Biochemist: The target is a DUF4192 family protein from Bifidobacterium: MTATITTPETAAKAIDDIRRDAATRLLSIIRRAQHGETIDTRDLAWAADLITDSKANRDMTILAGMHPTTTDHDLTYIGTHVDDHAKTIVNRLMPQTPEHTAELDRVRRLAETMARTTEGRRESAGPLAVAAYLAWAAGDEPAAARHALAALDINDNETLPTLILVMIDRGITIDQLKR

The starting minibinder is: MKYTDEEADELIDDFLEHLGFDDAEDFVDYLDEVEDDFEEEFPDNGDDDDDDFKRDITFLTLFLFRFIQRNLLFIF

Here is the predicted structure of the unmutated complex.
């Protein structure tokens, strides 16, 4: 198809559709993993690449793992927007620290499996950051530290893995976020 | 894996230095500006070489950093 001159509205809609389709597909993979389904290698690699390249989708994955009862609409909004409404959703969810659940463990293991599937490639960085956060939230500080350090070996300027290491070092746990 | 207070300060100082801030007060001032103007700020960050250095600041990481900052004030 030759490039047709498009209006700004048409271009914006196409970008929004691509973002929405990606976040929806990623969340479907997350929900399947939360329900105990095995995710095939191609979907794992695709998800790893998206989580590494889109910090919004990385954060969506974390919050889906932490809050399995949160609506798909709110989660995909986080994965697709950087605005006051997304800020409101994140600020609402972060201090709600649910008890350690099987669904959290399954998202953590999904992220760990993504990292193994992409081992040696840059696409491991996002999954490792997710795994580090969810391991920390589960109280598994040795695993959280290993994952955070591995993420920093790939990109030594990553904010999230660095913050996780600081929290572990200072003895800050998930329960303290409620304040 | 616990670190001494000196080791924790080094991690934070390395973090701030990597982001290009001289001290925590400058970083807090930056975060306050980013949070106040958060709409559209992140799309604009992709156009500037400095934005490549400013990393993946998101609502989630901003929340975590402010939470850590409050805890560190008791230490300092």
């Amino acid at each position: 198809m030759t490039a047709t001159i498009t209006t700004p509205e048409t271009a914006a809609k196409a970008i929004d559709d691509i973002r929405r389709d990606a976040a929806t597909r990623l969340l479907s993979i997350i929900r399947r993993a939360q329900h105990g389904e095995t995710i095939d290698t191609r979907d794992l690699a695709w998800a790893a690449d998206l989580i590494t390249d889109s910090k919004a989708n990385r954060d969506m994955t974390i919050l889906a793992g932490m809050h399995p009862t949160t609506t798909d609409h709110d989660l995909t909004y986080i994965g697709t927007h950087v605005d006051d409404h997304a800020k409101t959703i994140v600020n609402r969810l972060m201090p709600q620290t649910p008890e350690h659940t099987a669904e959290l463990d399954r998202v953590r293991r999904l992220a760990e499996t993504m990292a193994r599937t992409t081992e040696g490639r840059r696409e491991s960085a996002g999954p490792l950051a997710v795994a580090a956060y969810l391991a920390w939230a589960a109280g598994d500080e040795p695993a959280a530290a290993r994952h955070a350090l591995a993420a920093l070996d790939i990109n030594d300027n990553e904010t999230l893995p660095t913050l996780i290491l600081v929290m572990i070092d200072r003895g800050i746990t998930i329960d303290q976020l409620k304040r | 894996m616990k670190y001494t207070d000196e080791e924790a300060d080094e991690l934070i100082d390395d973090f701030l230095e990597h982001l290009g801030f001289d001290d925590a007060e400058d970083f807090v001032d930056y975060l306050d500006e980013v949070e106040d103007d958060f709409e559209e700020e992140f799309p604009d960050n992709g156009d500037d070489d400095d934005d490549d250095f400013k990393r993946d600041i998101t609502f989630l990481t901003l929340f975590l950093f402010r939470f850590i900052q409050r805890n560190l004030l008791f230490i300092f």

Structural biologist: All the structures and binding changes here are computed predictions, not measurements.

Biochemist: What does F59Q do?

Structural biologist: It is predicted to weaken binding, so the starting design remains the parent. Phe59, in the binder's fourth helix, lies against target Val82, Asp83, Ala86, Lys87 and Val90. Polar glutamine probably covers that patch poorly, though this candidate cannot be placed reliably.

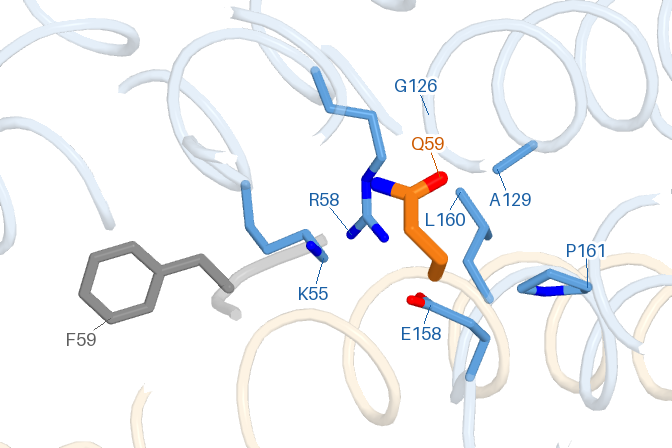
F59Q is overlaid on the parent's pose near target Lys55, Arg58 and Leu160, with the old side chain gray, the new one orange and target residues blue. These views use one predicted model apiece and draw its polar contacts as dashes; some don't hold up in repeat predictions, and the text doesn't count them.

Biochemist: How about D5H, E39R and L60F together?

Structural biologist: The calculation strongly disfavors them, and they are dropped. In the parent, Asp5 has no stable contact, Glu39 sits near the like-charged target Asp84, and Leu60 fits against target Asp59, Ile62 and Met94. Phenylalanine may crowd that site, but the new pose is uncertain and no mutation is isolated.

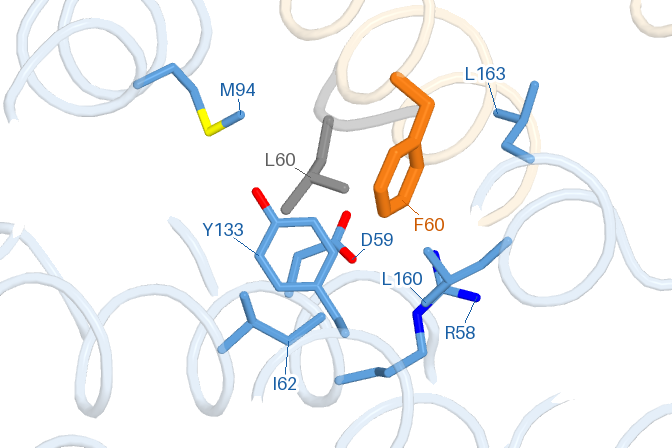
L60F is shown with target Asp59, Ile62 and Met94.

Biochemist: And F59I, L60Y and F65Y?

Structural biologist: This candidate comes out far behind in the prediction and is discarded. All three positions make hydrophobic contacts from the binder's fourth helix, Phe65 with target Leu163. Losing the ring at 59 or burying tyrosine hydroxyls could be costly, but there is no dependable pose to check.

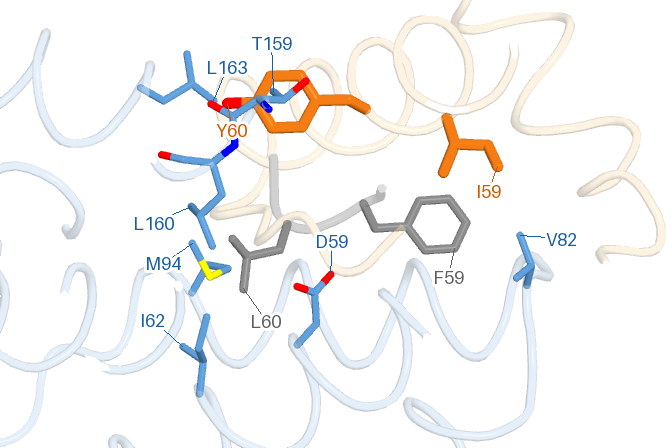
L60Y and F59I are overlaid on the parent's pose near target Ile62, Val82 and Met94.

Biochemist: What happens with F15K?

Structural biologist: It is predicted to improve binding and gives the new parent. Phe15, in the binder's first helix, rests on target Thr162 and Leu163, whereas lysine forms a salt bridge with target Asp153. The pose shifts too, bringing binder Ile12 onto target Leu165, so the benefit may combine charge pairing with repacking.

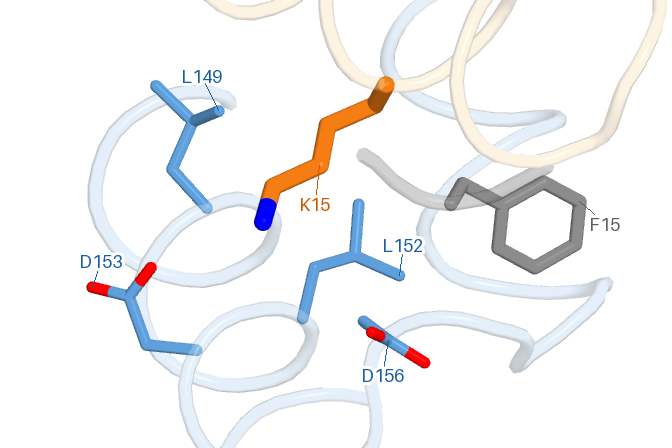
F15K is shown in the new pose with target Leu149, Leu152, Asp153 and Asp156.

Biochemist: What about P43Y?

Structural biologist: Predicted binding is about the same, and proline stays. Neither side chain in this binder loop makes lasting contact with the target.

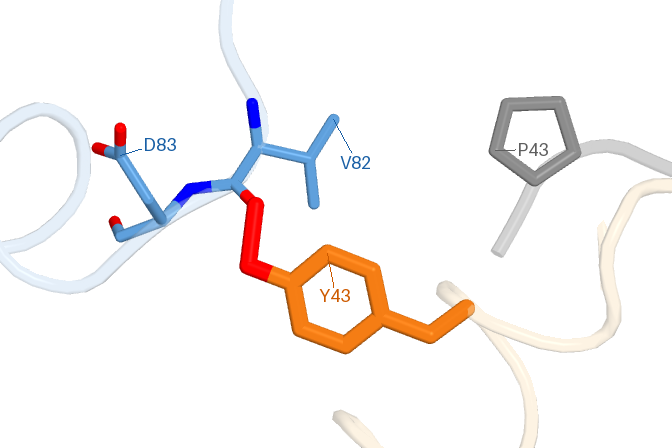
P43Y is shown with target Val82 and Asp83.

Biochemist: How do L11M, F27T and D56Y fare?

Structural biologist: They come out level in the prediction and are not kept. Binder Met11 only grazes target Leu149, where leucine packs, and Thr27 loses phenylalanine's contacts with target Thr162 and Leu163. In the binder's loop, Tyr56 trades hydrogen bonds to target Thr159 for contact with target Lys55. A new salt bridge from binder Asp5 to target Arg146 may help offset the losses.

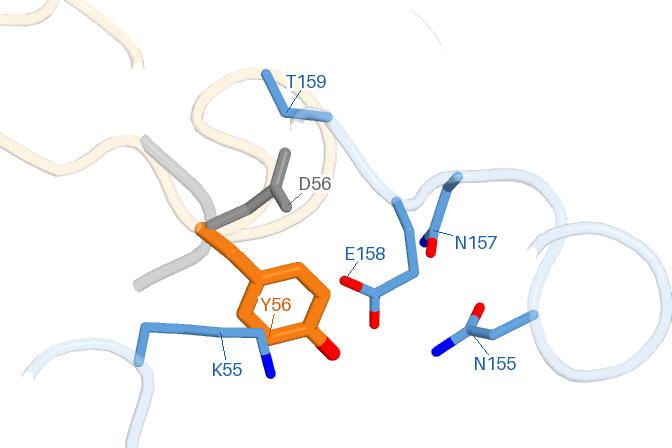
D56Y is shown with target Lys55, Glu158 and Thr159.

Biochemist: And L19K?

Structural biologist: The calculation favors it, so it carries forward. Leu19, in the binder's first helix, touches target Thr162. Lysine keeps that contact, reaches target Leu152, and forms a salt bridge and a backbone hydrogen bond with target Asp156. Its carbon chain apparently does leucine's job while its charged tip finds an acidic partner.

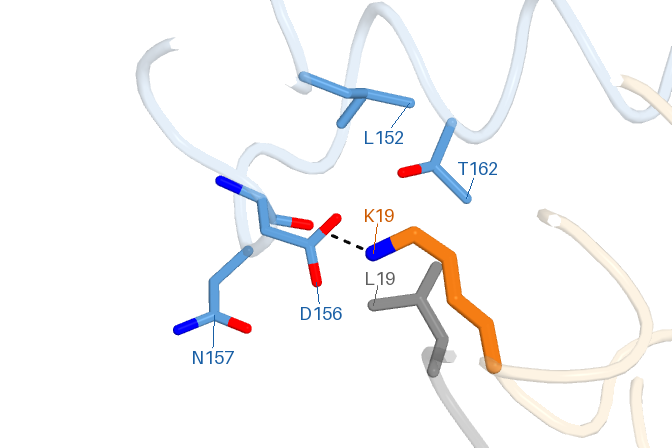
L19K is shown with target Leu152, Asp156 and Thr162.

Biochemist: What comes of D56E, T58F and F63V?

Structural biologist: Together they are predicted to impair binding, and the parent stands. The binder's longer Glu56 loses the hydrogen bonds to target Thr159, and Phe58 gains packing but cannot replace threonine's hydrogen bond to target Asp59. The smaller Val63 still meets target Met94 but no longer Pro95 or Leu177. Any of these losses could contribute.

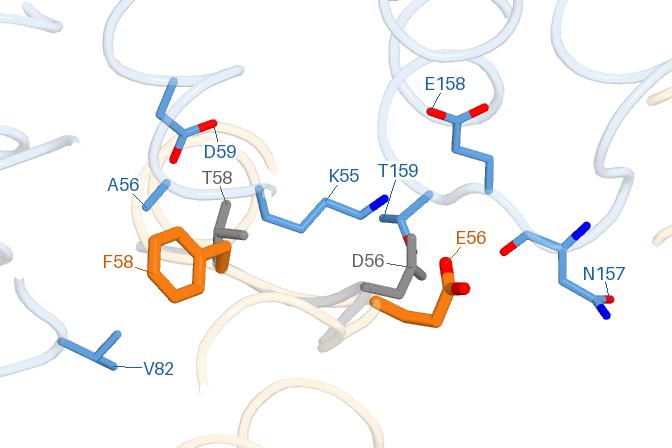
D56E and T58F are shown with target Lys55, Asp59 and Thr159.

Biochemist: What does N71I change?

Structural biologist: Predicted binding hardly moves, so asparagine stays. Both side chains in the binder's fourth helix touch target Ile172 and Gln176, and the more hydrophobic one finds no additional partner.

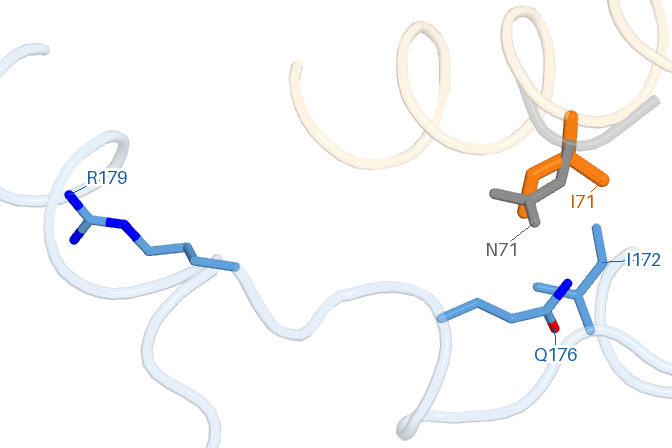
N71I is shown with target Ile172, Gln176 and Arg179.

Biochemist: How about K2E, A8M and I75V?

Structural biologist: The combination is disfavored by the calculation and set aside. Binder Glu2 reaches target Pro142, Met8 keeps target Ala145 but loses Arg146, and position 75 has no regular partner either way. Binder Tyr3 also loses target Ala150 and its hydrogen bond to Asp153, while binder Asp9 approaches target Asp169. Those indirect losses and that repulsion may outweigh the gains.

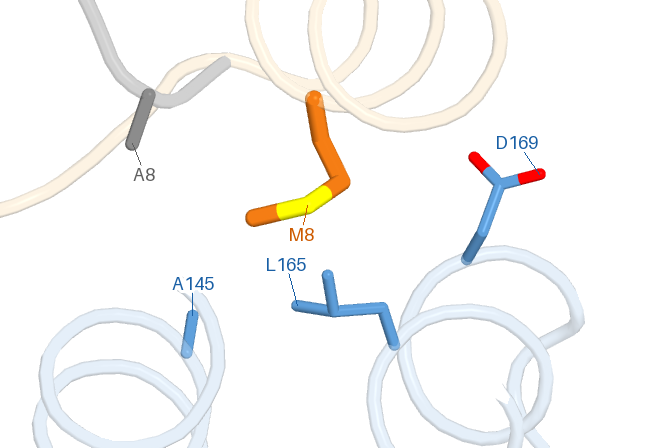
A8M is shown with target Ala145, Leu165 and Asp169.

Biochemist: And Y3E, A8L, F27I and F42Y?

Structural biologist: This candidate comes out ahead in the prediction and becomes the parent. Binder Glu3 exchanges tyrosine's contacts for a salt bridge and a backbone hydrogen bond with target Arg146, and Leu8 adds target Pro142 to alanine's packing. In the binder's second helix, position 27 moves from target Leu163 to Val166. Where Phe42 only brushes target Asp84, Tyr42 hydrogen-bonds to it, plausibly through the added hydroxyl, and lies against target Val82 and Asp83. The four contributions cannot be separated.

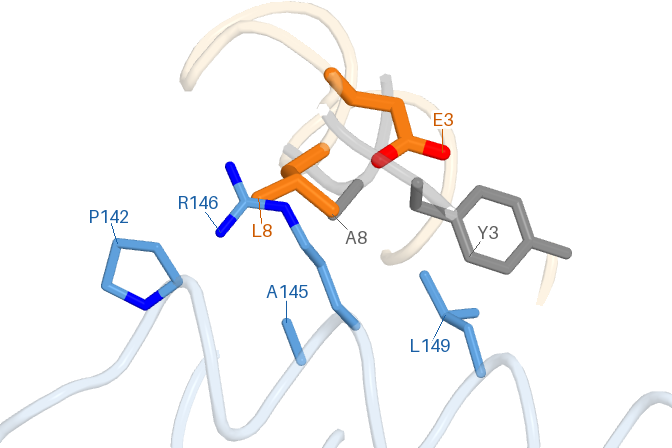
Y3E and A8L are shown with target Pro142, Ala145 and Arg146.

Biochemist: What about V34K, K54M and T61D?

Structural biologist: They are predicted to strengthen binding, and all three carry forward. In the binder's second helix, Lys34 hydrogen-bonds to target Thr159 and the Asn157 backbone, where valine has no stable contact. Met54 gives up only glancing contacts. In the fourth helix, Asp61 swaps packing against target Thr159 and Leu160 for a salt bridge with target Arg58, although the target's acidic Asp59 is close. The new polar contacts may together outweigh that repulsion.

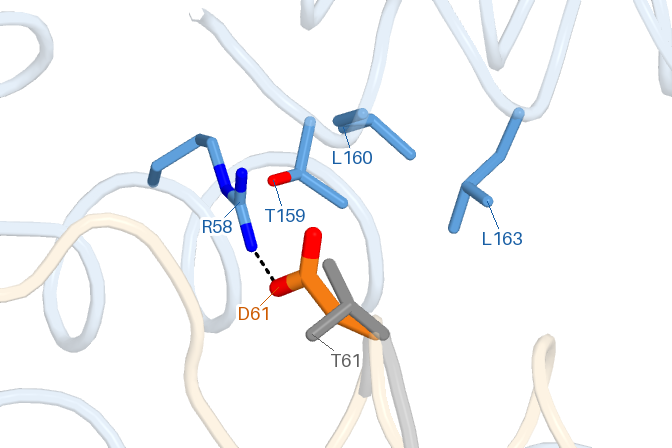
T61D is shown with target Arg58, Thr159 and Leu160.

Biochemist: How does L60I fare?

Structural biologist: The calculation finds little difference, and leucine remains. Isoleucine preserves the contacts with target Asp59, Ile62 and Met94 and adds target Leu63. This suggests the site accepts a similarly sized aliphatic residue, whereas aromatics here appear only in strongly disfavored combinations.

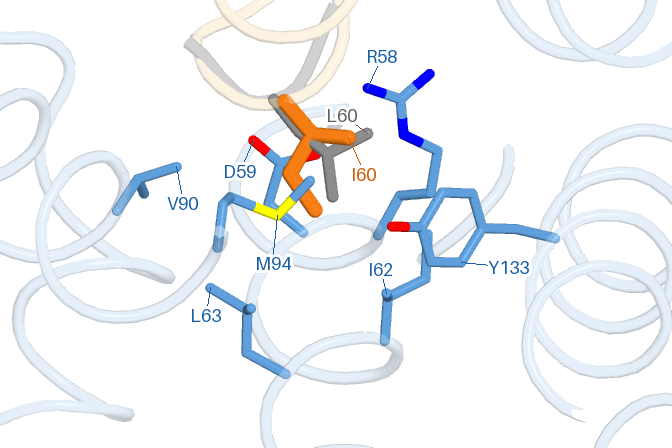
L60I is shown with target Asp59, Ile62, Leu63 and Met94.

Biochemist: What happens with L8V, K15W, K19R and D52H?

Structural biologist: Binding is predicted to weaken, so none is kept. The binder's shorter Val8 only skims leucine's partners, and His52 loses a hydrogen bond to target Ser54. Trp15 and Arg19 both lose the lysines' salt bridges to target Asp156. Arginine is still positive, so geometry seems to matter for that pairing, though no single mutation can be blamed.

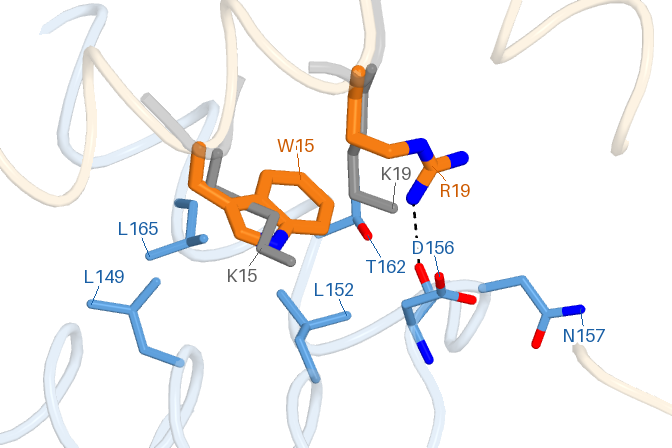
K15W and K19R are shown with target Leu152, Asp156 and Thr162.

Biochemist: And R55D?

Structural biologist: It is roughly neutral in the prediction, leaving the parent unchanged. Arg55, in a binder loop, leans on target Val82, while aspartate just grazes target Lys55. Binder Asp52 also loses its hydrogen bond to target Ser54. The contacts don't explain why these losses cost so little.

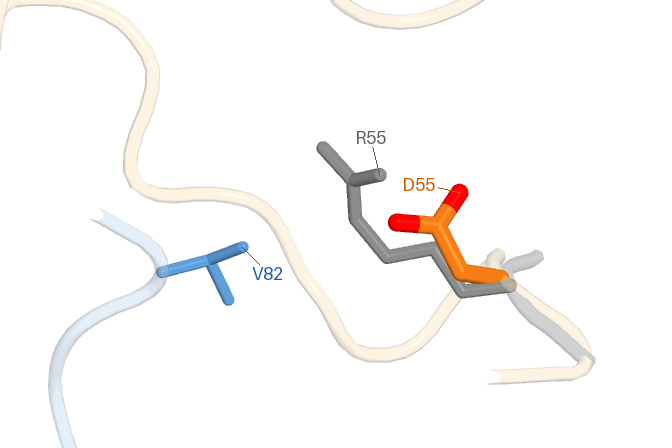
R55D is shown with target Val82.

Biochemist: Which design is best overall?

Structural biologist: The one carrying Y3E, A8L, F15K, L19K, F27I, V34K, F42Y, K54M and T61D, which comes out far ahead of the start in the prediction and has a confidently modelled interface: MKETDEELDELIDDKLEHKGFDDAEDIVDYLDEKEDDFEEEYPDNGDDDDDDFMRDITFLDLFLFRFIQRNLLFIF

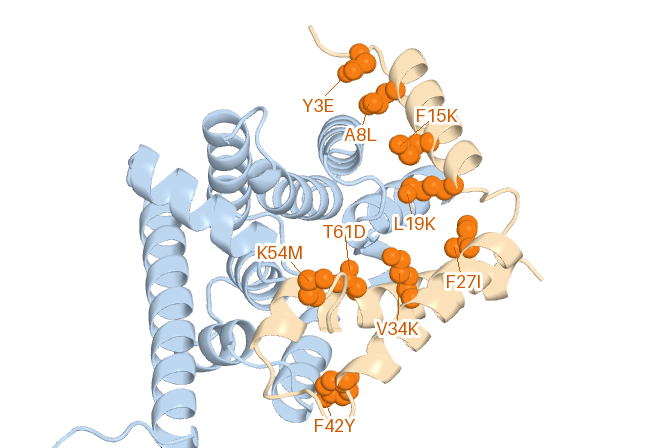
The whole complex has the target in pale blue and the binder in pale orange, with side chains that differ from the start as orange spheres.

Biochemist: So what does this target want from a binder?

Structural biologist: The predictions favor a hydrophobic face on the binder's fourth helix: Phe59 against target Val82 and Val90, leucine or isoleucine at 60 against target Ile62 and Met94, and Phe63, Leu64, Phe65, Phe67 and Ile68 across the target surface around Met94, Leu163, Met167 and Leu177.

Around that face, they favor matched polar contacts. The clearest cases are binder lysines at 15 and 19, which in the best design lie along target Leu152 and pair with Asp156. Supported only in combination are Leu8 by target Pro142, Lys34 by target Thr159, Tyr42 by target Asp84, and Asp61 by target Arg58.

They disfavor glutamine at binder position 59. With less certainty about the cause, they also argue against aromatics at 60, replacing lysines 15 and 19, and giving up the hydrogen bonds at 56 and 58 while shrinking Phe63.